Interviewer: A tryptophan sits among the cysteine-bearing loops of this site, on a bacterial CGNR zinc finger domain-containing protein.

The target sequence is: MAGNTALDLVNTLDNRFHEGGPDELLESYDDLLRFVQQAGLLTAAQVRRLRRQTGAEAERRRALDQVKELREAVAGVAYALLDAEELPIHGIATLQEYFHRANAARRLTDDGKRLVWSWPEGEKLSAPLWLLTREGEKLLLSEQVNRLRFCASDTCRWLFLDTSKNQTRRWCDMKICGNRMKARRYQARLAGE

The starting minibinder, 81 residues long, is: MPLTPEQAELDRAMRSALKAEFKRRYGDPSQFESLLKASGIESDFEQAYEATEENGDPQLQSQLQRLLLKFFLFADRIKDQ

Computed backbone of the complex, before any changes:
Amino acid sequence: MAGNTALDLVNTLDNRFHEGGPDELLESYDDLLRFVQQAGLLTAAQVRRLRRQTGAEAERRRALDQVKELREAVAGVAYALLDAEELPIHGIATLQEYFHRANAARRLTDDGKRLVWSWPEGEKLSAPLWLLTREGEKLLLSEQVNRLRFCASDTCRWLFLDTSKNQTRRWCDMKICGNRMKARRYQARLAGE
Amino acid sequence: MPLTPEQAELDRAMRSALKAEFKRRYGDPSQFESLLKASGIESDFEQAYEATEENGDPQLQSQLQRLLLKFFLFADRIKDQ
């Protein structure tokens, strides 16, 4: 994933405003684990440890449902900001509750170089929820919200941050910039003909 | 409707970017084409072309992020069995 993890979370409900209904990309707790691993919030080893826990299906379902509740609260605030509407009181209250709980759940640990906050990654099935809660807090309480944009398509409204310096670097790592430059050069040649 | 020359080049660039990222994540690109087809995301490519042609670079970047998210969640699910 390239961009902001909190916005990527919002976008796991794809085509939110489509007449045929949205597409849920997080159908299971395992999908949540794939998402947070791809976002770099958990390592492959940590994901494997969480998958190996037996007898915890109710806890997995609860954690997934809570992530979706968090997602919709983040989405509600983000779209209200973009549409210049009043911020949703219920969404703010939900965010405040999750921010409080994430802070209560964190532990100081030693990574071999310094103290770091952790949410016992790879041990607690709720760790993905708290890590994503922190990502939402970092976005919504920062100046980065002024760079929120959405896809211009009438039905998509996919969210992203318009920060070309950081976005360009990440896209260069995925070689997207090189392919895009090739496409622009080809189009420029056709227009010159 | 067939792709315009501009759309064909954008299609090639997006497929190349997805394949390069697939190789980076999984090492072996041999399953890329079959997984791309099975994912159903090729139906989203037209929306990406239209957004890019009308609105430029930020919309291309947004659409690539969308395709990356959707495709790799699907691909990881299949590879996990």
């Amino acid at each position: 994933m390239a961009g902001n993890t909190a916005l990527d979370l919002v976008n796991t409900l794809d085509n939110r405003f489509h007449e045929g209904g949205p597409d849920e990309l997080l159908e299971s707790y395992d999908d949540l684990l794939r998402f947070v691993q791809q976002a770099g919030l958990l390592t492959a080893a940590q994901v494997r440890r969480l998958r190996r826990q037996t007898g915890a299906e109710a806890e997995r379902r609860r954690a997934l449902d809570q992530v979706k509740e968090l997602r919709e609260a983040v989405a509600g605030v983000a779209y209200a900001l973009l549409d210049a509407e009043e911020l949703p009181i219920h969404g703010i209250a939900t965010l405040q509750e999750y921010f409080h709980r994430a802070n209560a759940a964190r532990r100081l640990t030693d990574d071999g170089k310094r103290l770091v906050w952790s949410w016992p990654e790879g041990e607690k099935l709720s760790a993905p929820l708290w890590l994503l809660t922190r990502e939402g807090e970092k976005l919504l309480l920062s100046e980065q919200v002024n760079r929120l944009r959405f896809c211009a398509s009438d039905t998509c409204r996919w969210l992203f941050l318009d920060t070309s310096k950081n976005q360009t670097r990440r896209w260069c790592d995925m070689k997207i910039c090189g392919n895009r430059m090739k496409a622009r050069r080809y189009q420029a040649r056709l227009a010159g003909e | 409707m067939p792709l315009t020359p501009e759309q064909a080049e954008l299609d090639r660039a997006m497929r190349s970017a997805l394949k390069a990222e697939f190789k980076r994540r999984y090492g072996d690109p041999s399953q890329f084409e079959s997984l791309l087809k099975a994912s159903g995301i090729e139906s989203d490519f037209e929306q990406a072309y239209e957004a890019t042609e009308e609105n430029g670079d930020p919309q291309l970047q947004s659409q690539l992020q969308r395709l990356l998210l959707k495709f790799f969640l699907f691909a990881d699910r299949i590879k996990d069995q």

How do they meet?

Designer: The structures and binding effects here may be believable, but all are computed rather than measured. Binder helix 4 runs past that tryptophan, target W158, reaching from target F160 to L25, R34 and F35. Helices 1 and 3 add flanking contacts. Each mutant edits the working design, the best binder so far.

Interviewer: What happens with S16->A in helix 1 and D57->E in helix 4?

Designer: Predicted binding is essentially unchanged, so the starting design stays. Binder S16 only grazes target N179, leaving alanine little to lose. The longer E57 keeps its charge but gives up the salt bridges to target R180 and R184, which suggests these are dispensable here.

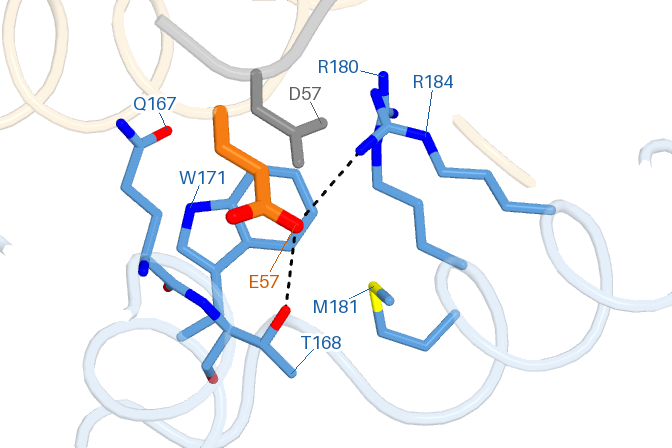
D57->E near target R180 and R184, with the old side chain gray, the new one orange and target residues blue. Throughout, dashed lines are the polar contacts of just the one model drawn; the text counts only contacts that most of the models share.

Interviewer: And L10->Q with R25->F, both in helix 1?

Designer: That mutant is far less likely to bind, by the model, and has no reliable placement. Binder L10 only brushes target A183, while R25 hydrogen-bonds to target Q38. Phenylalanine cannot supply that bond, though either edit could be responsible.

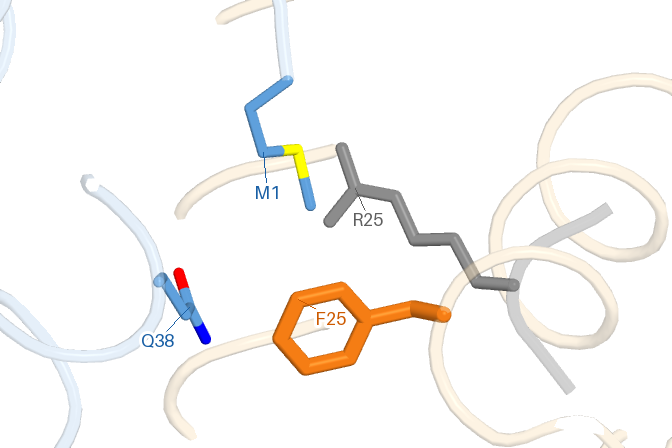
R25->F beside target M1 and Q38.

Interviewer: What about Q59->F and F72->D in helix 4?

Designer: Predicted binding is greatly reduced, with no trustworthy pose. Beforehand, binder Q59 rests against target C151 and hydrogen-bonds to the A152 backbone, while binder F72 bonds to target Q38 through its own backbone. A ring at 59 may crowd the loop, or aspartate may destabilize the helix.

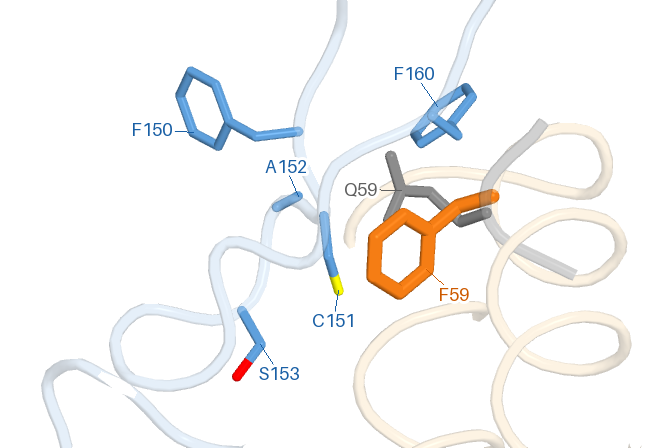
Q59->F, overlaid on the earlier pose, near target C151, A152 and F160.

Interviewer: How do L60->F and L69->A, in the same helix, fare?

Designer: They come out far behind in the prediction, without a dependable pose. Binder L60 lies against target R180, and L69 nestles among target M1, N11, L25, F35 and W158. Alanine probably leaves that largely hydrophobic pocket underfilled, although the added bulk at 60 may also matter.

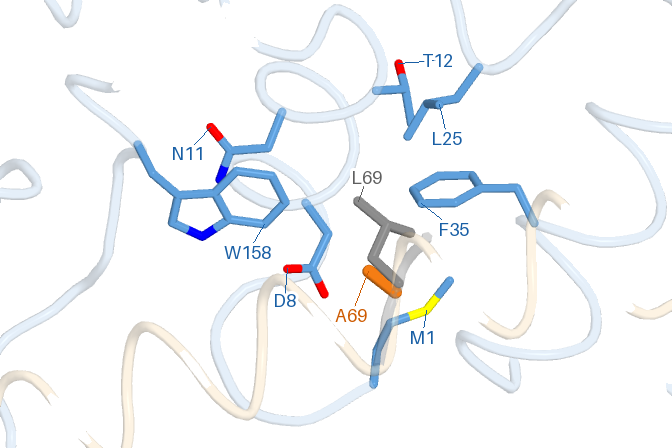
L69->A, overlaid on the earlier pose, among target N11, L25, F35 and W158.

Interviewer: Back in helix 1, what of P5->M and E21->Q?

Designer: The pair is predicted to be harmful. Binder position 5 loses a faint touch on target Y186, and position 21 leaves target M174. The binder shifts, and its L68 and L69 lose target M174 and L25 respectively, so the cost may lie partly in helix 4.

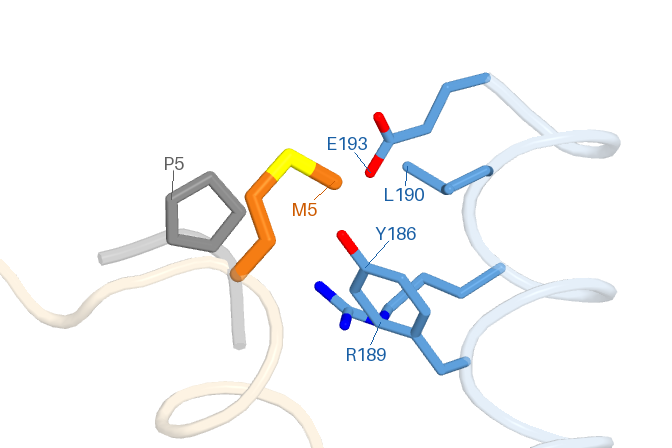
P5->M near target Y186, R189 and L190.

Interviewer: Suppose helix 4 takes Q59->G, Q61->T and F74->R.

Designer: Predicted binding is improved, and this becomes the working design. Binder G59 gives up target C151 and A152, T61 only skims the target W171 that glutamine leaned on, and R74 just reaches target L25, where phenylalanine had no lasting contact. In the shifted pose, binder Q47 hydrogen-bonds to target N15 in place of binder R66, and L64 meets target M174. Smaller side chains may let the helix reseat, but no single edit can take the credit.

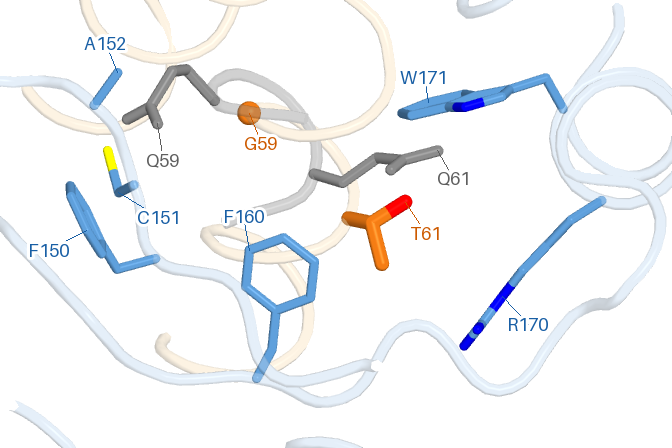
Q61->T and Q59->G near target C151, A152, R170 and W171.

Interviewer: What follows from R25->D in helix 1 and E54->D in helix 3?

Designer: The mutant falls behind in the prediction. Binder position 25 reverses charge and loses its hydrogen bond to target Q38, while either acid at 54 merely grazes target S153. Binder L64 also slips off target M174. The lost bond is a plausible contributor.

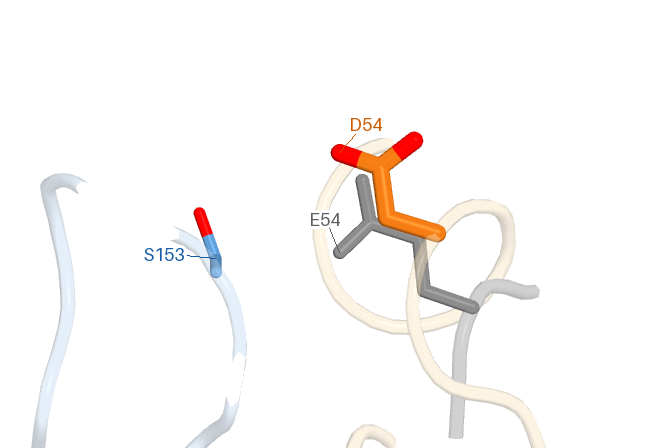
E54->D beside target S153.

Interviewer: And R74->L with R77->Q, late in helix 4?

Designer: Binding is less likely, by the model. Binder R77 forms salt bridges with target E27 and D31, despite lying against the positive R34. Glutamine keeps the R34 packing but loses the bridges, and binder L74 loses the light touch on target L25. Those acids seem to favor a positive partner.

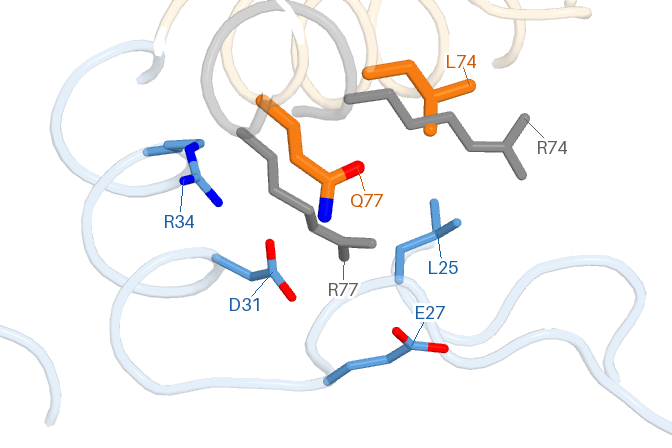
R77->Q and R74->L near target L25, E27, D31 and R34.

Interviewer: What about E53->Y in helix 3 with R77->H?

Designer: Predicted binding is reduced. Binder position 53 has no stable target contact before or after. Histidine at 77, shorter and mostly neutral, still meets target R34 but forms no bridge to E27 or D31, which supports the same reading as glutamine.

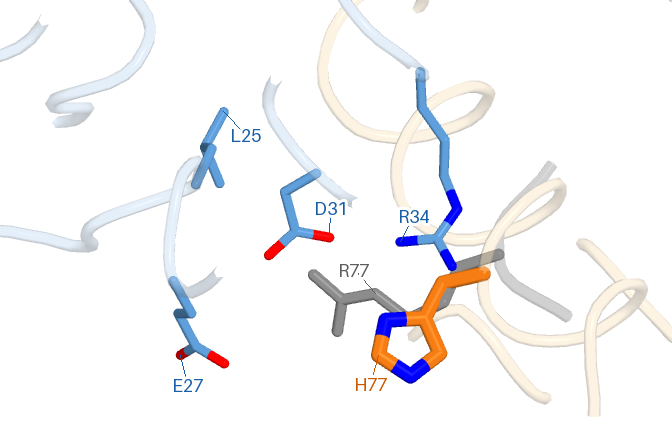
R77->H near target E27, D31 and R34.

Interviewer: Take L69->F, R77->Q and D80->T, all along helix 4.

Designer: Together they are predicted to be very harmful. Binder F69 keeps target L25 and F35 and trades N11 for D8, T12 and W158, while the pose moves and binder F72 loses its backbone bond to target Q38. Binder Q77 and T80 replace salt bridges with hydrogen bonds to target D31 and R34. The ring may be too large, but lost charge pairing could matter as much.

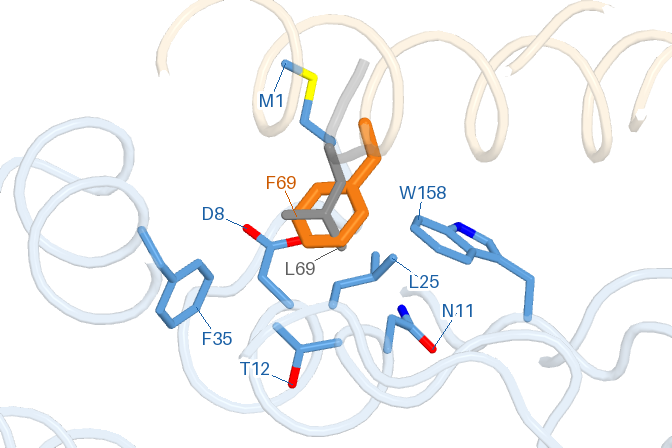
L69->F among target D8, T12, L25, F35 and W158.

Interviewer: How does helix 1 respond to L10->K and R25->P?

Designer: This mutant lands far behind in the prediction and cannot be placed with confidence. Binder L10 has only marginal contact with target M181 to lose. Proline cannot replace the arginine's hydrogen bond to target Q38 and, lacking a backbone NH, may distort the helix.

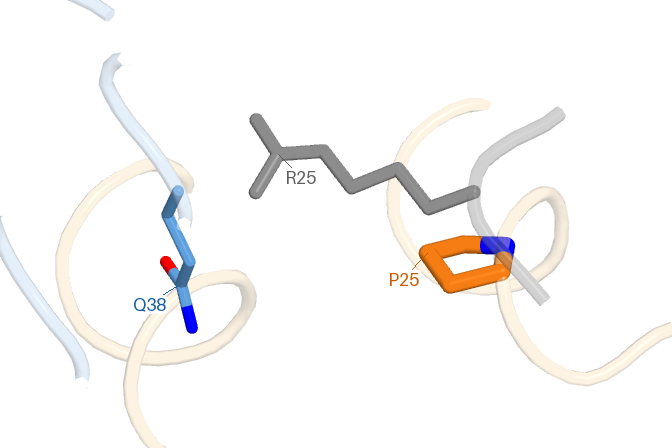
R25->P, overlaid on the earlier pose, beside target Q38.

Interviewer: What do N55->G in helix 3 and L68->M in helix 4 do?

Designer: They come out ahead in the prediction, and both join the working design. Glycine drops the asparagine's glancing contacts with target C151, A152 and S153. Binder L68 hardly reaches target M1, whereas M68 settles against target W171, although binder L64 leaves target M174 as the pose shifts. Flexible methionine suits an aromatic face, and glycine may ease the turn between helices, so either could help.

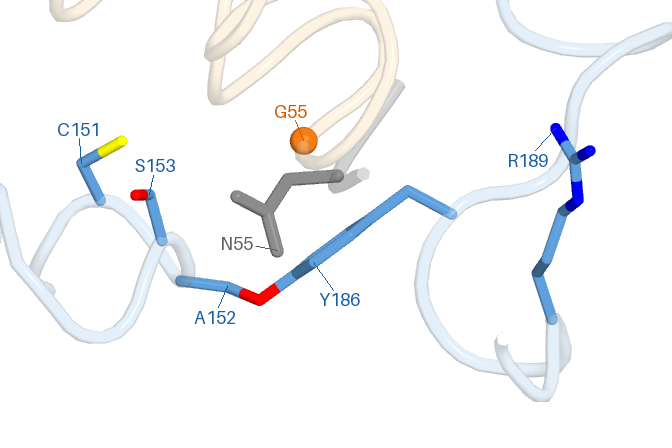
N55->G near target C151, A152 and S153.

Interviewer: And L10->F in helix 1 with P58->R early in helix 4?

Designer: The pair is predicted to be helpful and is carried forward. Binder F10 gives up the leucine's contact with target R180. Where proline only brushes target F160, binder R58 lies along both F160 and R149, so its long side chain may gain enough packing to offset the neighboring positive charge. Binder T61, L64 and D80 also pick up target F160, I176 and R34 respectively. Neither edit is tested alone.

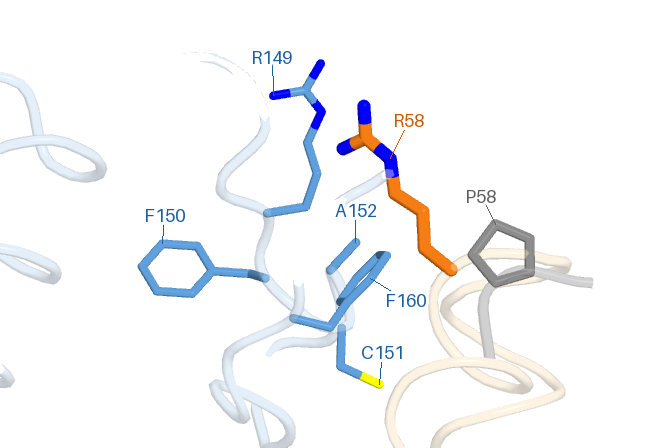
P58->R beside target R149 and F160.

Interviewer: What is the effect of R58->H with R66->I, in helix 4?

Designer: Predicted binding is sharply reduced. Binder H58 retains target F160 but loses R149. Binder I66 still touches target W158 but cannot form the arginine's salt bridge with target D14. Binder T61 and L64 lose packing too, so both fit and charge pairing probably suffer.

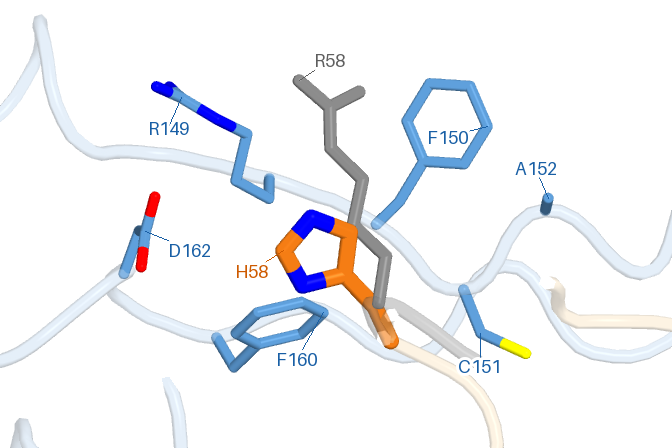
R58->H near target R149, F160 and D162.

Interviewer: What if helix 1 swaps charges, with E21->K and R25->E?

Designer: By the model, it is much less likely to bind. In the working design, binder E21 forms a salt bridge with target R170, and R25 only grazes target M1 and Q38. Neither replacement holds a contact. Putting lysine near R170 is a plausible cause, though position 25 may matter in ways its contacts don't show.

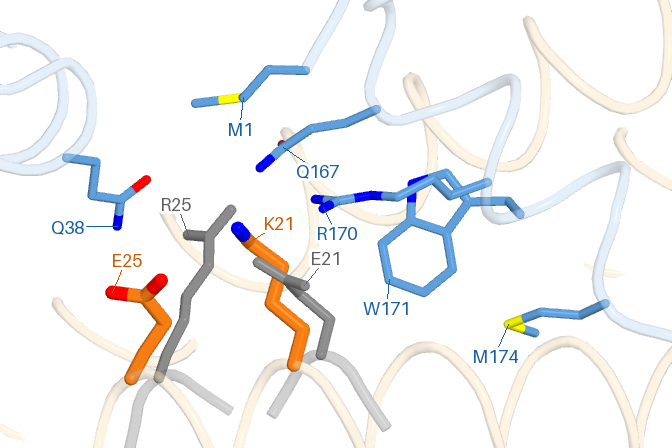
E21->K and R25->E near target M1, Q38 and R170.

Interviewer: How about R24->Q in helix 1 and E54->S in helix 3?

Designer: They are predicted to be harmless but bring no gain, so the working design stays. Glutamine removes a positive charge near target R170, while serine loses the glutamate's hydrogen bond to target S153. The effects may cancel, or both may be small.

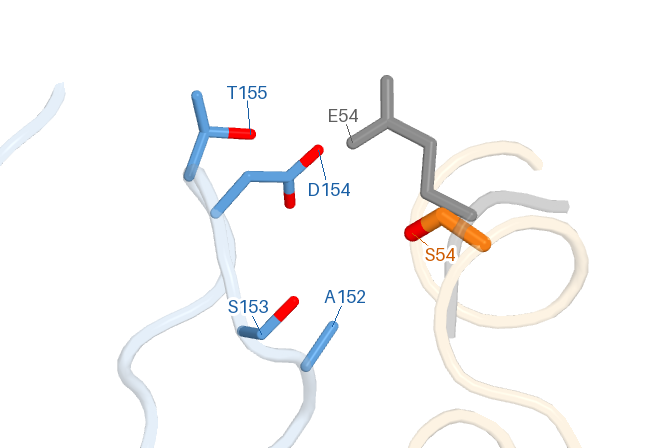
E54->S near target A152 and S153.

Interviewer: And Q47->M and E54->Y in helix 3, together with R58->E?

Designer: That combination comes out behind in the prediction. Binder M47 exchanges a hydrogen bond to target N15 for contact with H18, and binder Y54 touches target S153 without bonding to it. Binder E58 keeps target F160 but loses R149 and sits near the negative D162. Reversing the charge thus yields no salt bridge, and the lost hydrogen bonds may add to the cost.

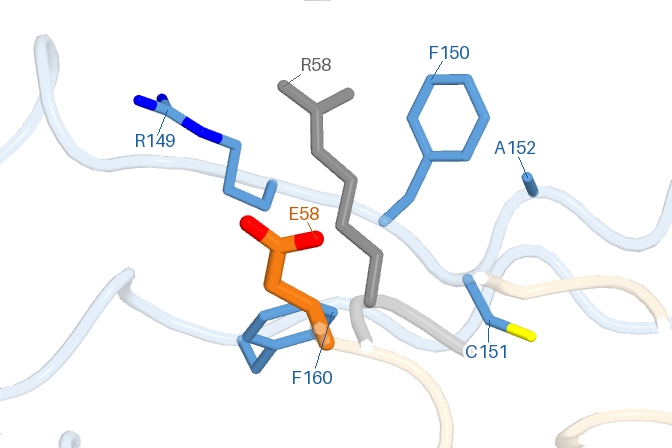
R58->E beside target R149 and F160.

Interviewer: Which design is best overall?

Designer: The one carrying L10->F, N55->G, P58->R, Q59->G, Q61->T, L68->M and F74->R. It comes out far ahead of the start in the prediction, with a confidently modelled interface.

Its sequence is: MPLTPEQAEFDRAMRSALKAEFKRRYGDPSQFESLLKASGIESDFEQAYEATEEGGDRGLTSQLQRLMLKFFLRADRIKDQ

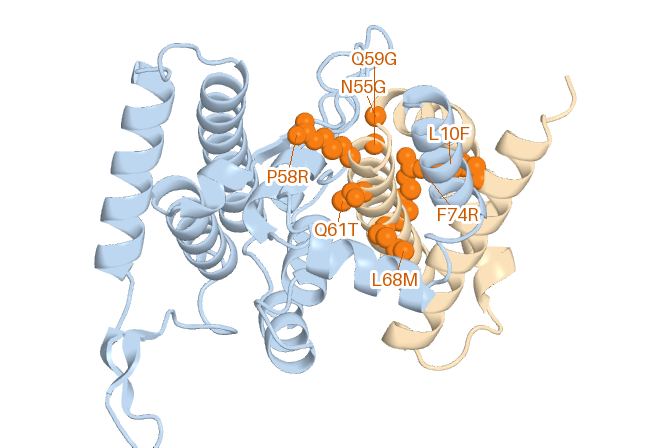
The final complex, with the target pale blue, the binder pale orange and side chains that differ from the start as orange spheres.

Interviewer: So what does this target want from a binder?

Designer: The predictions favor a helix with a hydrophobic face and matched charges alongside. Binder L69 and L73 cover target L25 and F35, while binder L60, L64 and M68 cover the patch formed by target W171, M174, I176 and M181. Positive binder residues meet target acids: R66 and K70 at D14, and R77 at E27 and D31. Binder acids meet target arginines: E21 at R170, E53 at R180 and R184, and D80 at R34 and R51. Near the target's C151 loop and F160, the favored design has small residues at binder 55, 59 and 61 and arginine at 58.

The predictions argue against shrinking or enlarging binder L69, removing the charges at 21, 66 or 77, or replacing R25. Since every edit comes with others, these preferences are inferred from combinations.